Nanobody replacements against a plant lactate/malate dehydrogenase domain

The target was a lactate/malate dehydrogenase N-terminal domain-containing protein from rosids, possibly just one domain of it. The site combined a short, aromatic-rich helix, an acidic loop and a hydrophobic strand leading to the end of the chain.

Target sequence: MCSQEEETKSWKKLINIAVSGAAGMISNHLLFKLAAGEVFGPDQPIALKLLGSERSFQALEGVAMELEDSLFPLLREVSIGIDPYDVFQDVEWALLIGAKP

Starting nanobody (VHH): DVQLVESGGGLVQAGGSLGLSCAASGTDYDVVLAGWYRQAPGKQREMVATSLSSGSTKYADSAKGRFTISRDNAKNTVYLQMNSLKPEDTAVYYCNYLFPINSVLAREYWGQGTQVTVSS

Here is the predicted structure of the unmutated complex.
Amino acid sequence: MCSQEEETKSWKKLINIAVSGAAGMISNHLLFKLAAGEVFGPDQPIALKLLGSERSFQALEGVAMELEDSLFPLLREVSIGIDPYDVFQDVEWALLIGAKP
Amino acid sequence: DVQLVESGGGLVQAGGSLGLSCAASGTDYDVVLAGWYRQAPGKQREMVATSLSSGSTKYADSAKGRFTISRDNAKNTVYLQMNSLKPEDTAVYYCNYLFPINSVLAREYWGQGTQVTVSS
Repeated sequence: MCSQEEETKSWKKLINIAVSGAAGMISNHLLFKLAAGEVFGPDQPIALKLLGSERSFQALEGVAMELEDSLFPLLREVSIGIDPYDVFQDVEWALLIGAKP
Repeated sequence: DVQLVESGGGLVQAGGSLGLSCAASGTDYDVVLAGWYRQAPGKQREMVATSLSSGSTKYADSAKGRFTISRDNAKNTVYLQMNSLKPEDTAVYYCNYLFPINSVLAREYWGQGTQVTVSS
């Protein structure tokens, strides 16, 4: 049986989205909405760049694994960083949850 | 809508100085990240200097000690002061802003580019 998910889909160009404060409870809910296409649309592939701290890094790893395990077709990549320059560089959008970097 | 206006480019002799500016309009929020990039013919665009809203700065190795990024938040303007210019600094320089459009969401904007030419 041929997979319908791989056929004839017209995807928009991938966009990179940075998220600050990504380990928080509000951010977790929003990340899943982003991955599901509820924010940028059902035909908009995304890559998420999650900004955390040394303190929050393990919690972020858990969130990233949950996102990846959910197999959202729009979510093409999840990465985690603690350096705001690495996370916020070369992104089309940023979500500013909590304190600004 | 946000618009970026770059200025200050031109022709300068090696060892000289130029100041670039990039003014942003269309929002009342402070910029999240502002930076200068450059692209020489046949090369990929590269970061030169960036500044976070916190005031911290980061420079490419090729720019350290010679270039200074600064900003005037009242004018929503970022500057790049370039000293001790070398022919290898010849490129089109672009400003790049990650700029809030509301209290939660910020978007990337690019300037149109300004040519800097350093003659030997």

All structures and outcomes here came from computation, with nothing measured at the bench. Numbering is sequential along each chain and follows no antibody scheme.

In the starting model, the binder's CDR3 lay alongside the target strand, with V104, A106 and E108 making backbone hydrogen bonds to target L96, A94 and E92, respectively. CDR2 gathered around target Y85 on the helix, and L33 in CDR1 rested against target F88.

1. Once I101->Q/A106->F was in the sequence, predicted affinity was far lower than at the start. In CDR3, I101 had leaned on target W93 and A106 had paired with the backbone of target A94. Neither new residue could be placed reliably. A phenyl ring may have crowded the strand pairing, or glutamine may have suited W93 poorly, but the two effects could not be separated. The starting design stayed.

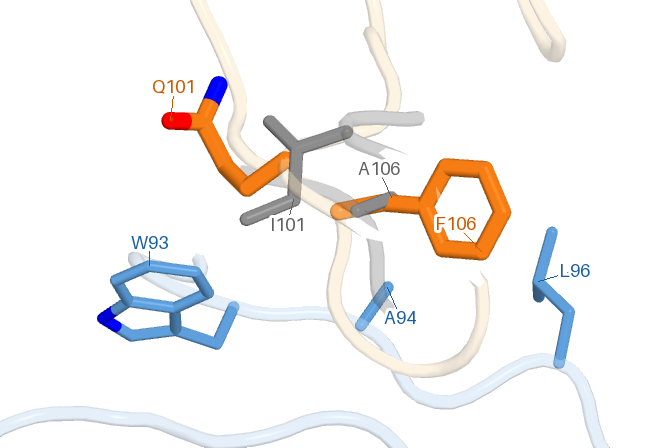
I101->Q/A106->F beside target W93, A94 and L96, with old side chains in gray, new ones in orange and target residues in blue. Dashes in these pictures mark polar contacts in a single prediction; the text counts only contacts that most of the models share.

2. Benchmarked against the starting design, the S53->I/S54->M variant ranked lower for predicted binding. In CDR2, S53 had hydrogen-bonded to the backbone of target P101, whereas isoleucine found no lasting contact. Position 54 only grazed P101 with either side chain. Binder V32 also lost P101, and S56 lost a hydrogen bond to target Y85. Hydrophobic bulk seemed a poor trade for polar contacts here, and the pair was dropped.

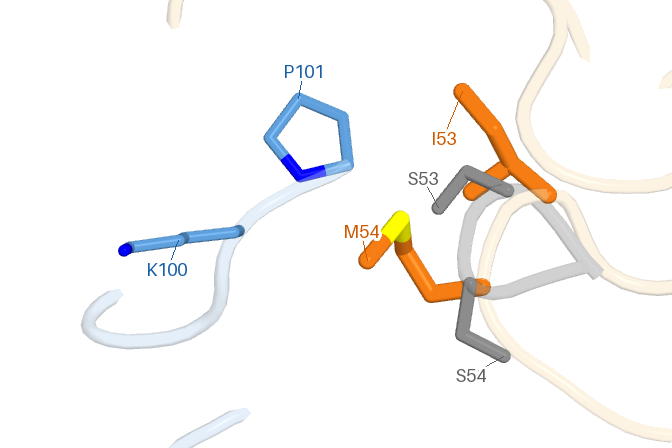
S53->I/S54->M near target K100 and P101.

3. Following L105->W, predicted binding was enhanced. This CDR3 leucine had touched target W93 and L95. Tryptophan kept both and also reached target I17, L34, F40 and A94, probably because its broad indole ring filled a hydrophobic patch that leucine only partly covered. This became the best design so far.

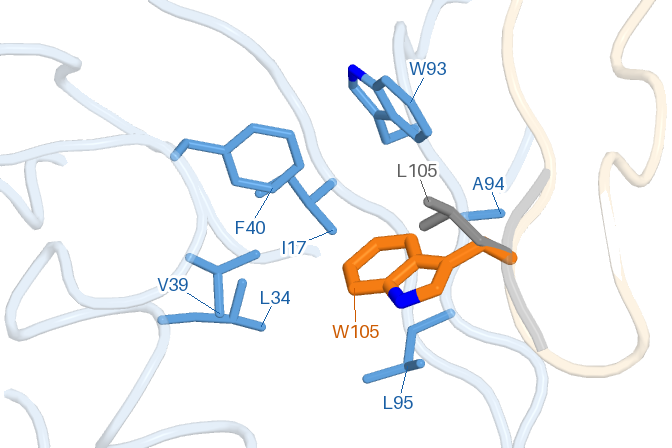
L105->W among target I17, L34, F40, W93, A94 and L95.

4. The binder bearing T50->Y was predicted to engage the target less tightly than the best design so far. Threonine in CDR2 had hydrogen-bonded to target Q89. Tyrosine instead bonded to the backbone of target Y85 and lay against Y85 and Q89. The added contact did not pay, perhaps because a short hydroxyl side chain fitted better beside the helix. T50 was kept.

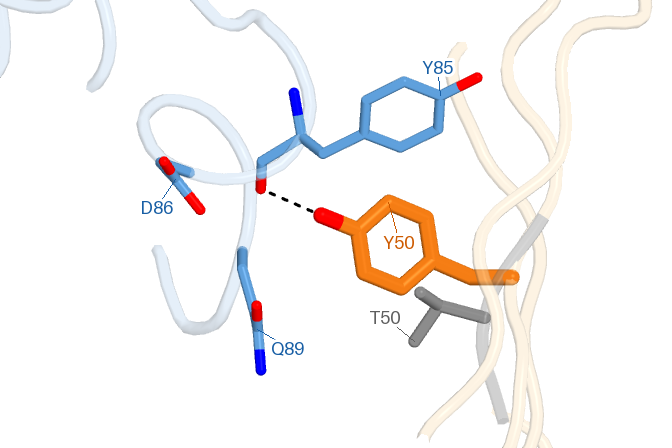
T50->Y with target Y85, D86 and Q89.

5. The computed effect of L52->V/R107->M on binding was strongly negative. In CDR2, leucine had spanned target P84 and Y85, while the shorter valine reached only Y85, and binder S56 lost a hydrogen bond to that tyrosine. In CDR3, methionine lay against target W93 as arginine had. The visible losses were at the helix, but removing the charge at 107 could also have mattered. Neither replacement was kept.

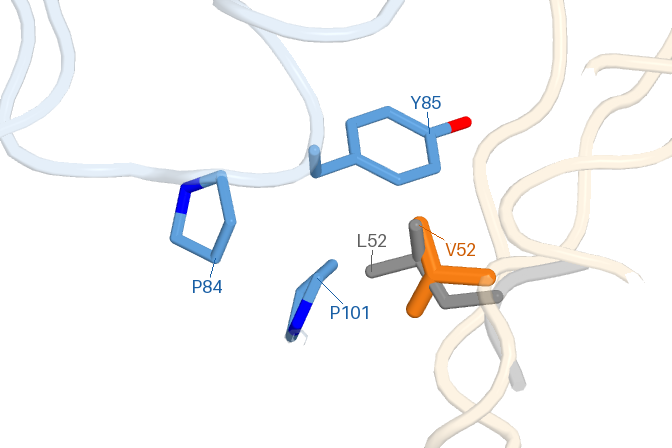
L52->V near target P84, Y85 and P101.

6. With K58->R/P100->E in place, predicted affinity was higher. In CDR2, arginine preserved lysine's contact with target Y85 and added a salt bridge to target D83. In CDR3, proline had made no stable contact, whereas glutamate touched target L96 and formed a salt bridge with target K100. Binder D30 also paired with K100, and binder L33 and T50 met target Q89, although L98 left target F88. Better charge matching was a plausible cause, with neither replacement tested alone. Both were carried forward.

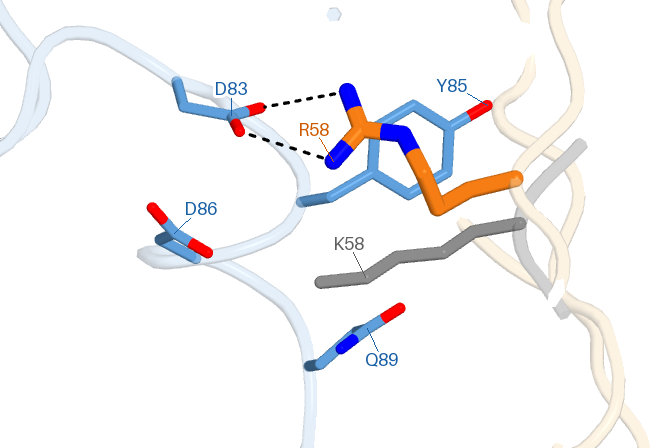
K58->R beside target D83, Y85, D86 and Q89.

7. Compared with the best design so far, the L98->F variant ranked far lower for predicted binding. The CDR3 leucine had contacted target V91 and A94, and phenylalanine extended this to E92 and W93. However, framework Y37 lost its hydrogen bond and packing with target D90, and binder L33 lost target Q89. The ring may have wedged the neighboring surfaces apart. Leucine stayed.

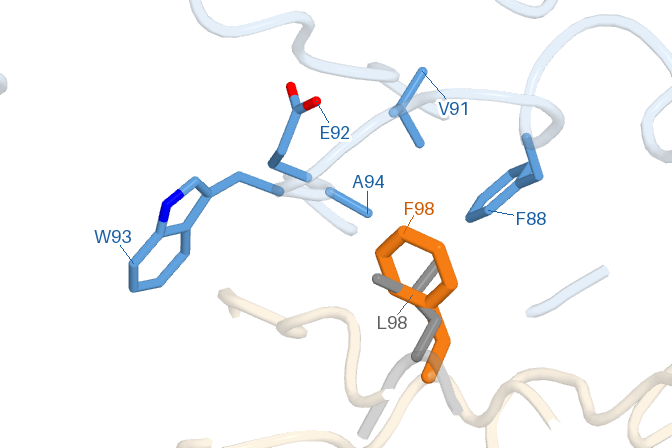
L98->F with target F88, V91, E92, W93 and A94.

8. After E108->K, modelled binding was enhanced. The CDR3 glutamate had sat close to target D90 and E92, which share its negative charge. Lysine kept the backbone pairing with E92 and hydrogen-bonded to the backbones of target Q89 and V91. Framework Y37 and M47 also gained contacts with Q89, while binder L33 lost Q89 and L98 lost V91. Removing repulsion while supplying a hydrogen-bond donor likely explained the gain, and this variant became the best design so far.

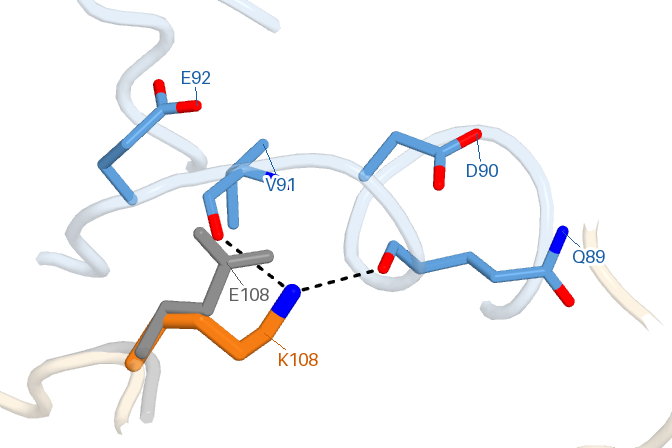
E108->K alongside target Q89, D90, V91 and E92.

9. The binder carrying R58->F was expected to hold the target less tightly than the best design so far. Phenylalanine still lay against target Y85 but could not reproduce the CDR2 arginine's salt bridge to target D83. Binder M47 and T50 lost contacts with target Q89, and S56 lost its backbone hydrogen bond to Y85. An aromatic partner for the tyrosine was apparently not enough, and arginine stayed.

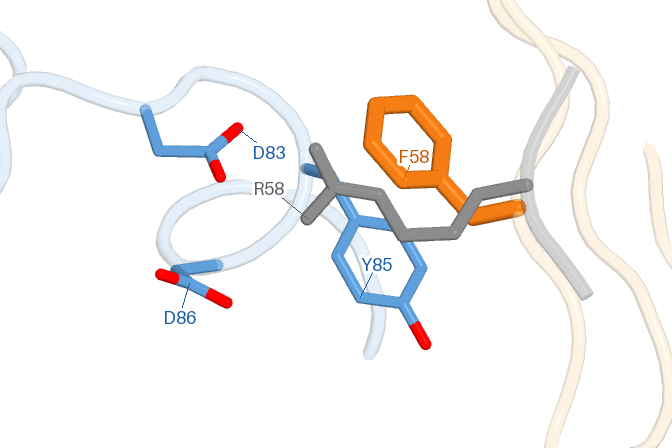
R58->F near target D83, Y85 and D86.

10. The predicted effect of R58->I on binding was strongly negative. Isoleucine likewise kept target Y85 and gave up the D83 salt bridge. The same Q89 contacts disappeared, and binder L52 came away from target P84. With both neutral replacements rejected, arginine's charge and reach looked important at this position.

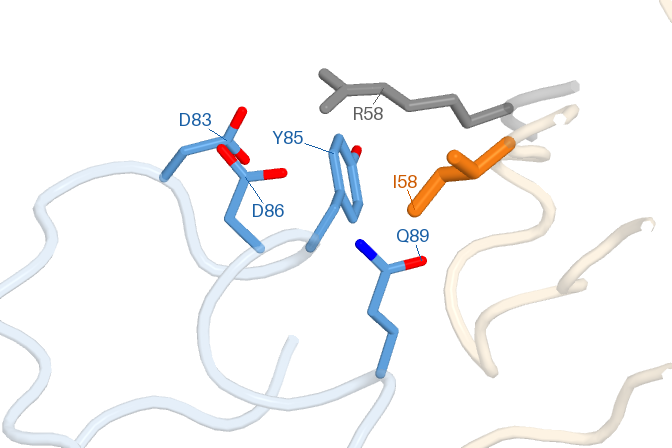
R58->I with target D83, Y85, D86 and Q89.

11. Once S53->L was introduced, computed affinity was lower. Leucine exchanged the CDR2 serine's hydrogen bond to the backbone of target P101 for packing against target K100. As with the isoleucine in variant 2, the target's chain end seemed to prefer a small polar neighbor to a bulky hydrophobic one. Serine was retained.

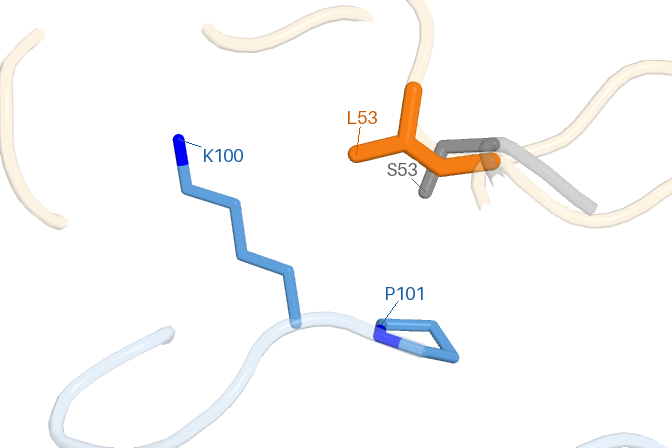
S53->L beside target K100 and P101.

12. Benchmarked against the best design so far, the S54->E/V104->Q variant ranked about equally for predicted binding. In CDR2, positions 53 and 54 both lost hydrogen bonds to target P101. In CDR3, glutamine gave up valine's contact with target L95 but kept the backbone pairing with L96. Binder L33 moved from target F88 to Y85, L98 picked up F88, and the L52 backbone bonded to Y85, which may have compensated. The pair was not adopted.

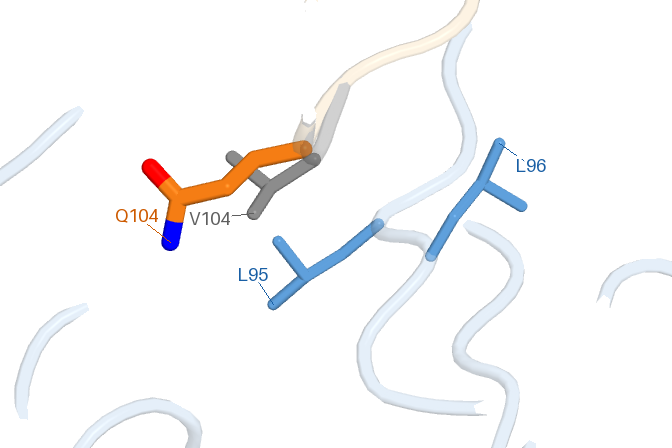
V104->Q next to target L95 and L96.

13. Following L33->Y, predicted binding was reduced. Either side chain at this CDR1 position touched target F88, but the surroundings shifted. Binder V32 moved from target P101 to F88, and framework Y37, though now resting against target Q89, lost its hydrogen bonds to the Q89 backbone and to D90. As in variant 7, a larger ring may have disturbed Y37 indirectly. L33 stayed.

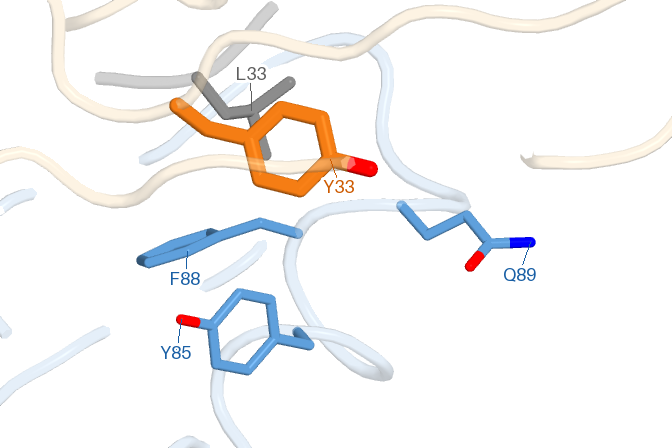
L33->Y with target Y85, F88 and Q89.

14. The binder bearing W105->L was modelled as engaging the target less tightly than the best design so far. Restoring leucine left only target W93 and L95 in contact, giving up L34, F40 and A94, and binder S54 lost its backbone bond to target P101. This supported the inference that the patch needed a large side chain, even with the later replacements present. Tryptophan was kept.

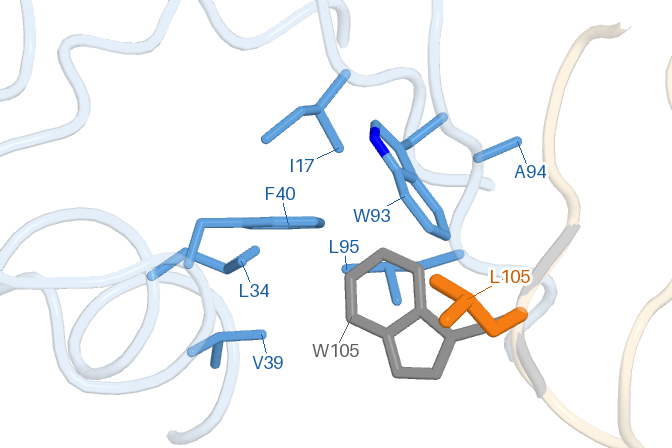
W105->L among target L34, F40, W93, A94 and L95.

15. The computed effect of D30->N on binding was roughly neutral. By this stage the CDR1 aspartate only brushed target K100, and asparagine made no persistent contact. Binder S54 again lost its backbone bond to target P101. The charge at 30 appeared dispensable, possibly because binder E100 already paired with K100. The replacement was not carried forward.

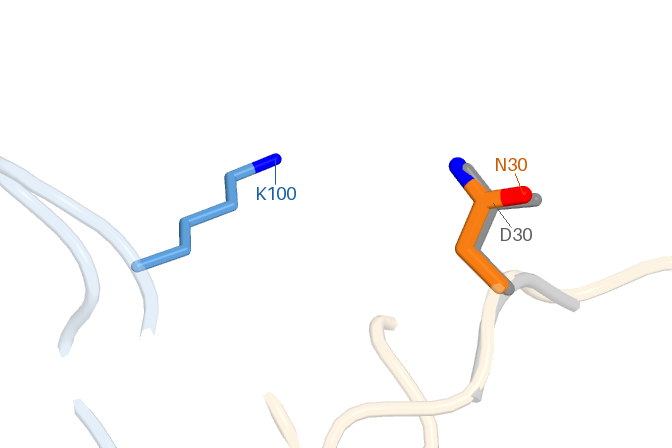
D30->N near target K100.

16. With D30->E/R107->K in the sequence, predicted affinity was essentially unchanged. The longer glutamate formed a salt bridge with target K100, and lysine lay against target W93 as arginine had. A peripheral salt bridge may have been worth little against competition from water, although opposing effects of the two replacements could not be excluded. Neither was adopted.

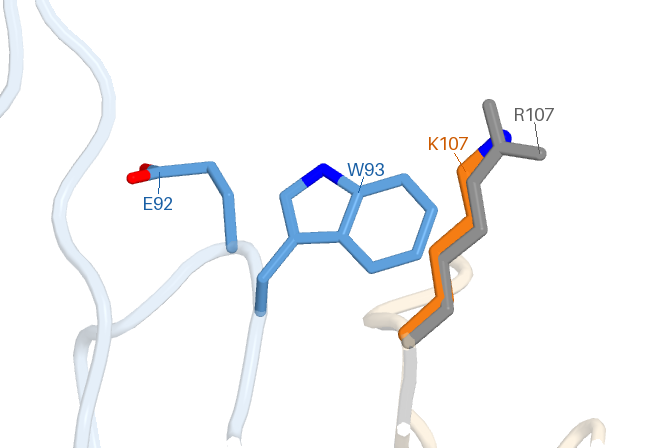
R107->K beside target E92 and W93.

17. Set against the best design so far, the A106->L variant ranked far lower for predicted binding. Leucine preserved the backbone pairing with target A94 and added packing against A94 and L96. Despite some new contacts elsewhere, binder Y37 and T50 lost their hydrogen bonds to target D90 and Q89, and L52 lost target P101. Bulk in the middle of the paired strand probably shifted the whole binder, which would also fit the phenylalanine in variant 1. Alanine stayed.

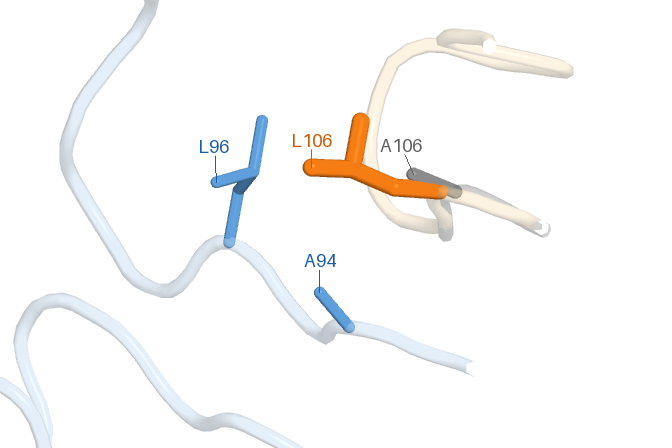
A106->L with target A94 and L96.

18. Following S56->G, modelled binding was about the same. Glycine kept the CDR2 backbone hydrogen bond to target Y85 while losing the one made by serine's hydroxyl. Binder S53 and S54 also lost their bonds to target P101. The contacts did not explain why these losses cost so little, and the replacement was not adopted.

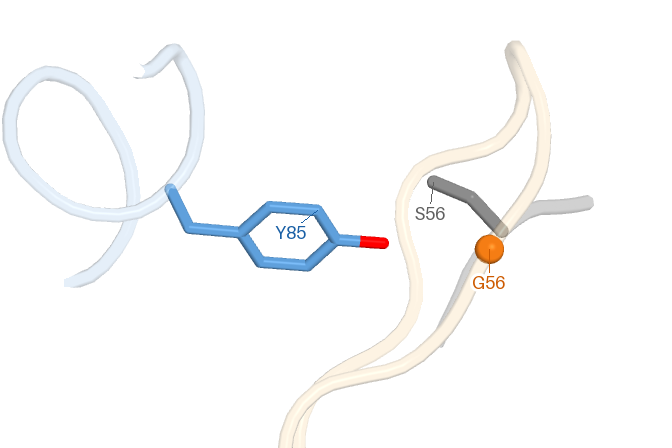
S56->G next to target Y85.

The best design overall came from variant 8 and carried K58->R/P100->E/L105->W/E108->K. It ranked far above the start for predicted binding, and its interface was modelled with confidence.

Final sequence: DVQLVESGGGLVQAGGSLGLSCAASGTDYDVVLAGWYRQAPGKQREMVATSLSSGSTRYADSAKGRFTISRDNAKNTVYLQMNSLKPEDTAVYYCNYLFEINSVWARKYWGQGTQVTVSS

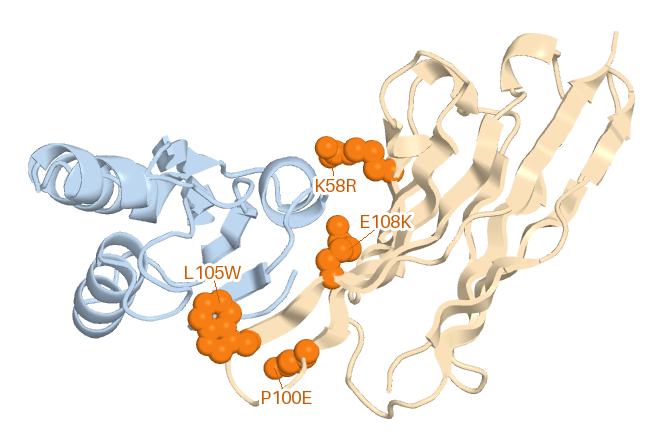
The whole final complex, with the target in pale blue, the binder in pale orange and side chains that differ from the start as orange spheres.

Taken together, the predictions favored a binder whose CDR3 backbone paired with target L96, A94 and E92 through positions 104, 106 and 108. Along that stretch they preferred tryptophan at 105 for the hydrophobic patch around target L34, F40, W93 and L95, a small alanine at 106, and lysine at 108 beside the acidic loop. They also favored arginine at 58, reaching target D83 while lying against Y85. Glutamate at 100 complemented target K100, though its benefit was seen only together with R58.

Around the helix, the favored binder kept L33 against target F88, L52 across target P84 and Y85, and hydrogen bonds from Y37 and T50 to the target's Q89 and D90 region. Binder positions 30, 54, 56 and 104 tolerated some change, as did 107 in a variant that kept its positive charge. The predictions argued against an acid at 108, neutral hydrophobic residues at 58, bulky hydrophobic ones at 53, and larger side chains at 33, 50, 98 or 106, where added size repeatedly came with the loss of hydrogen bonds to target Q89 or D90.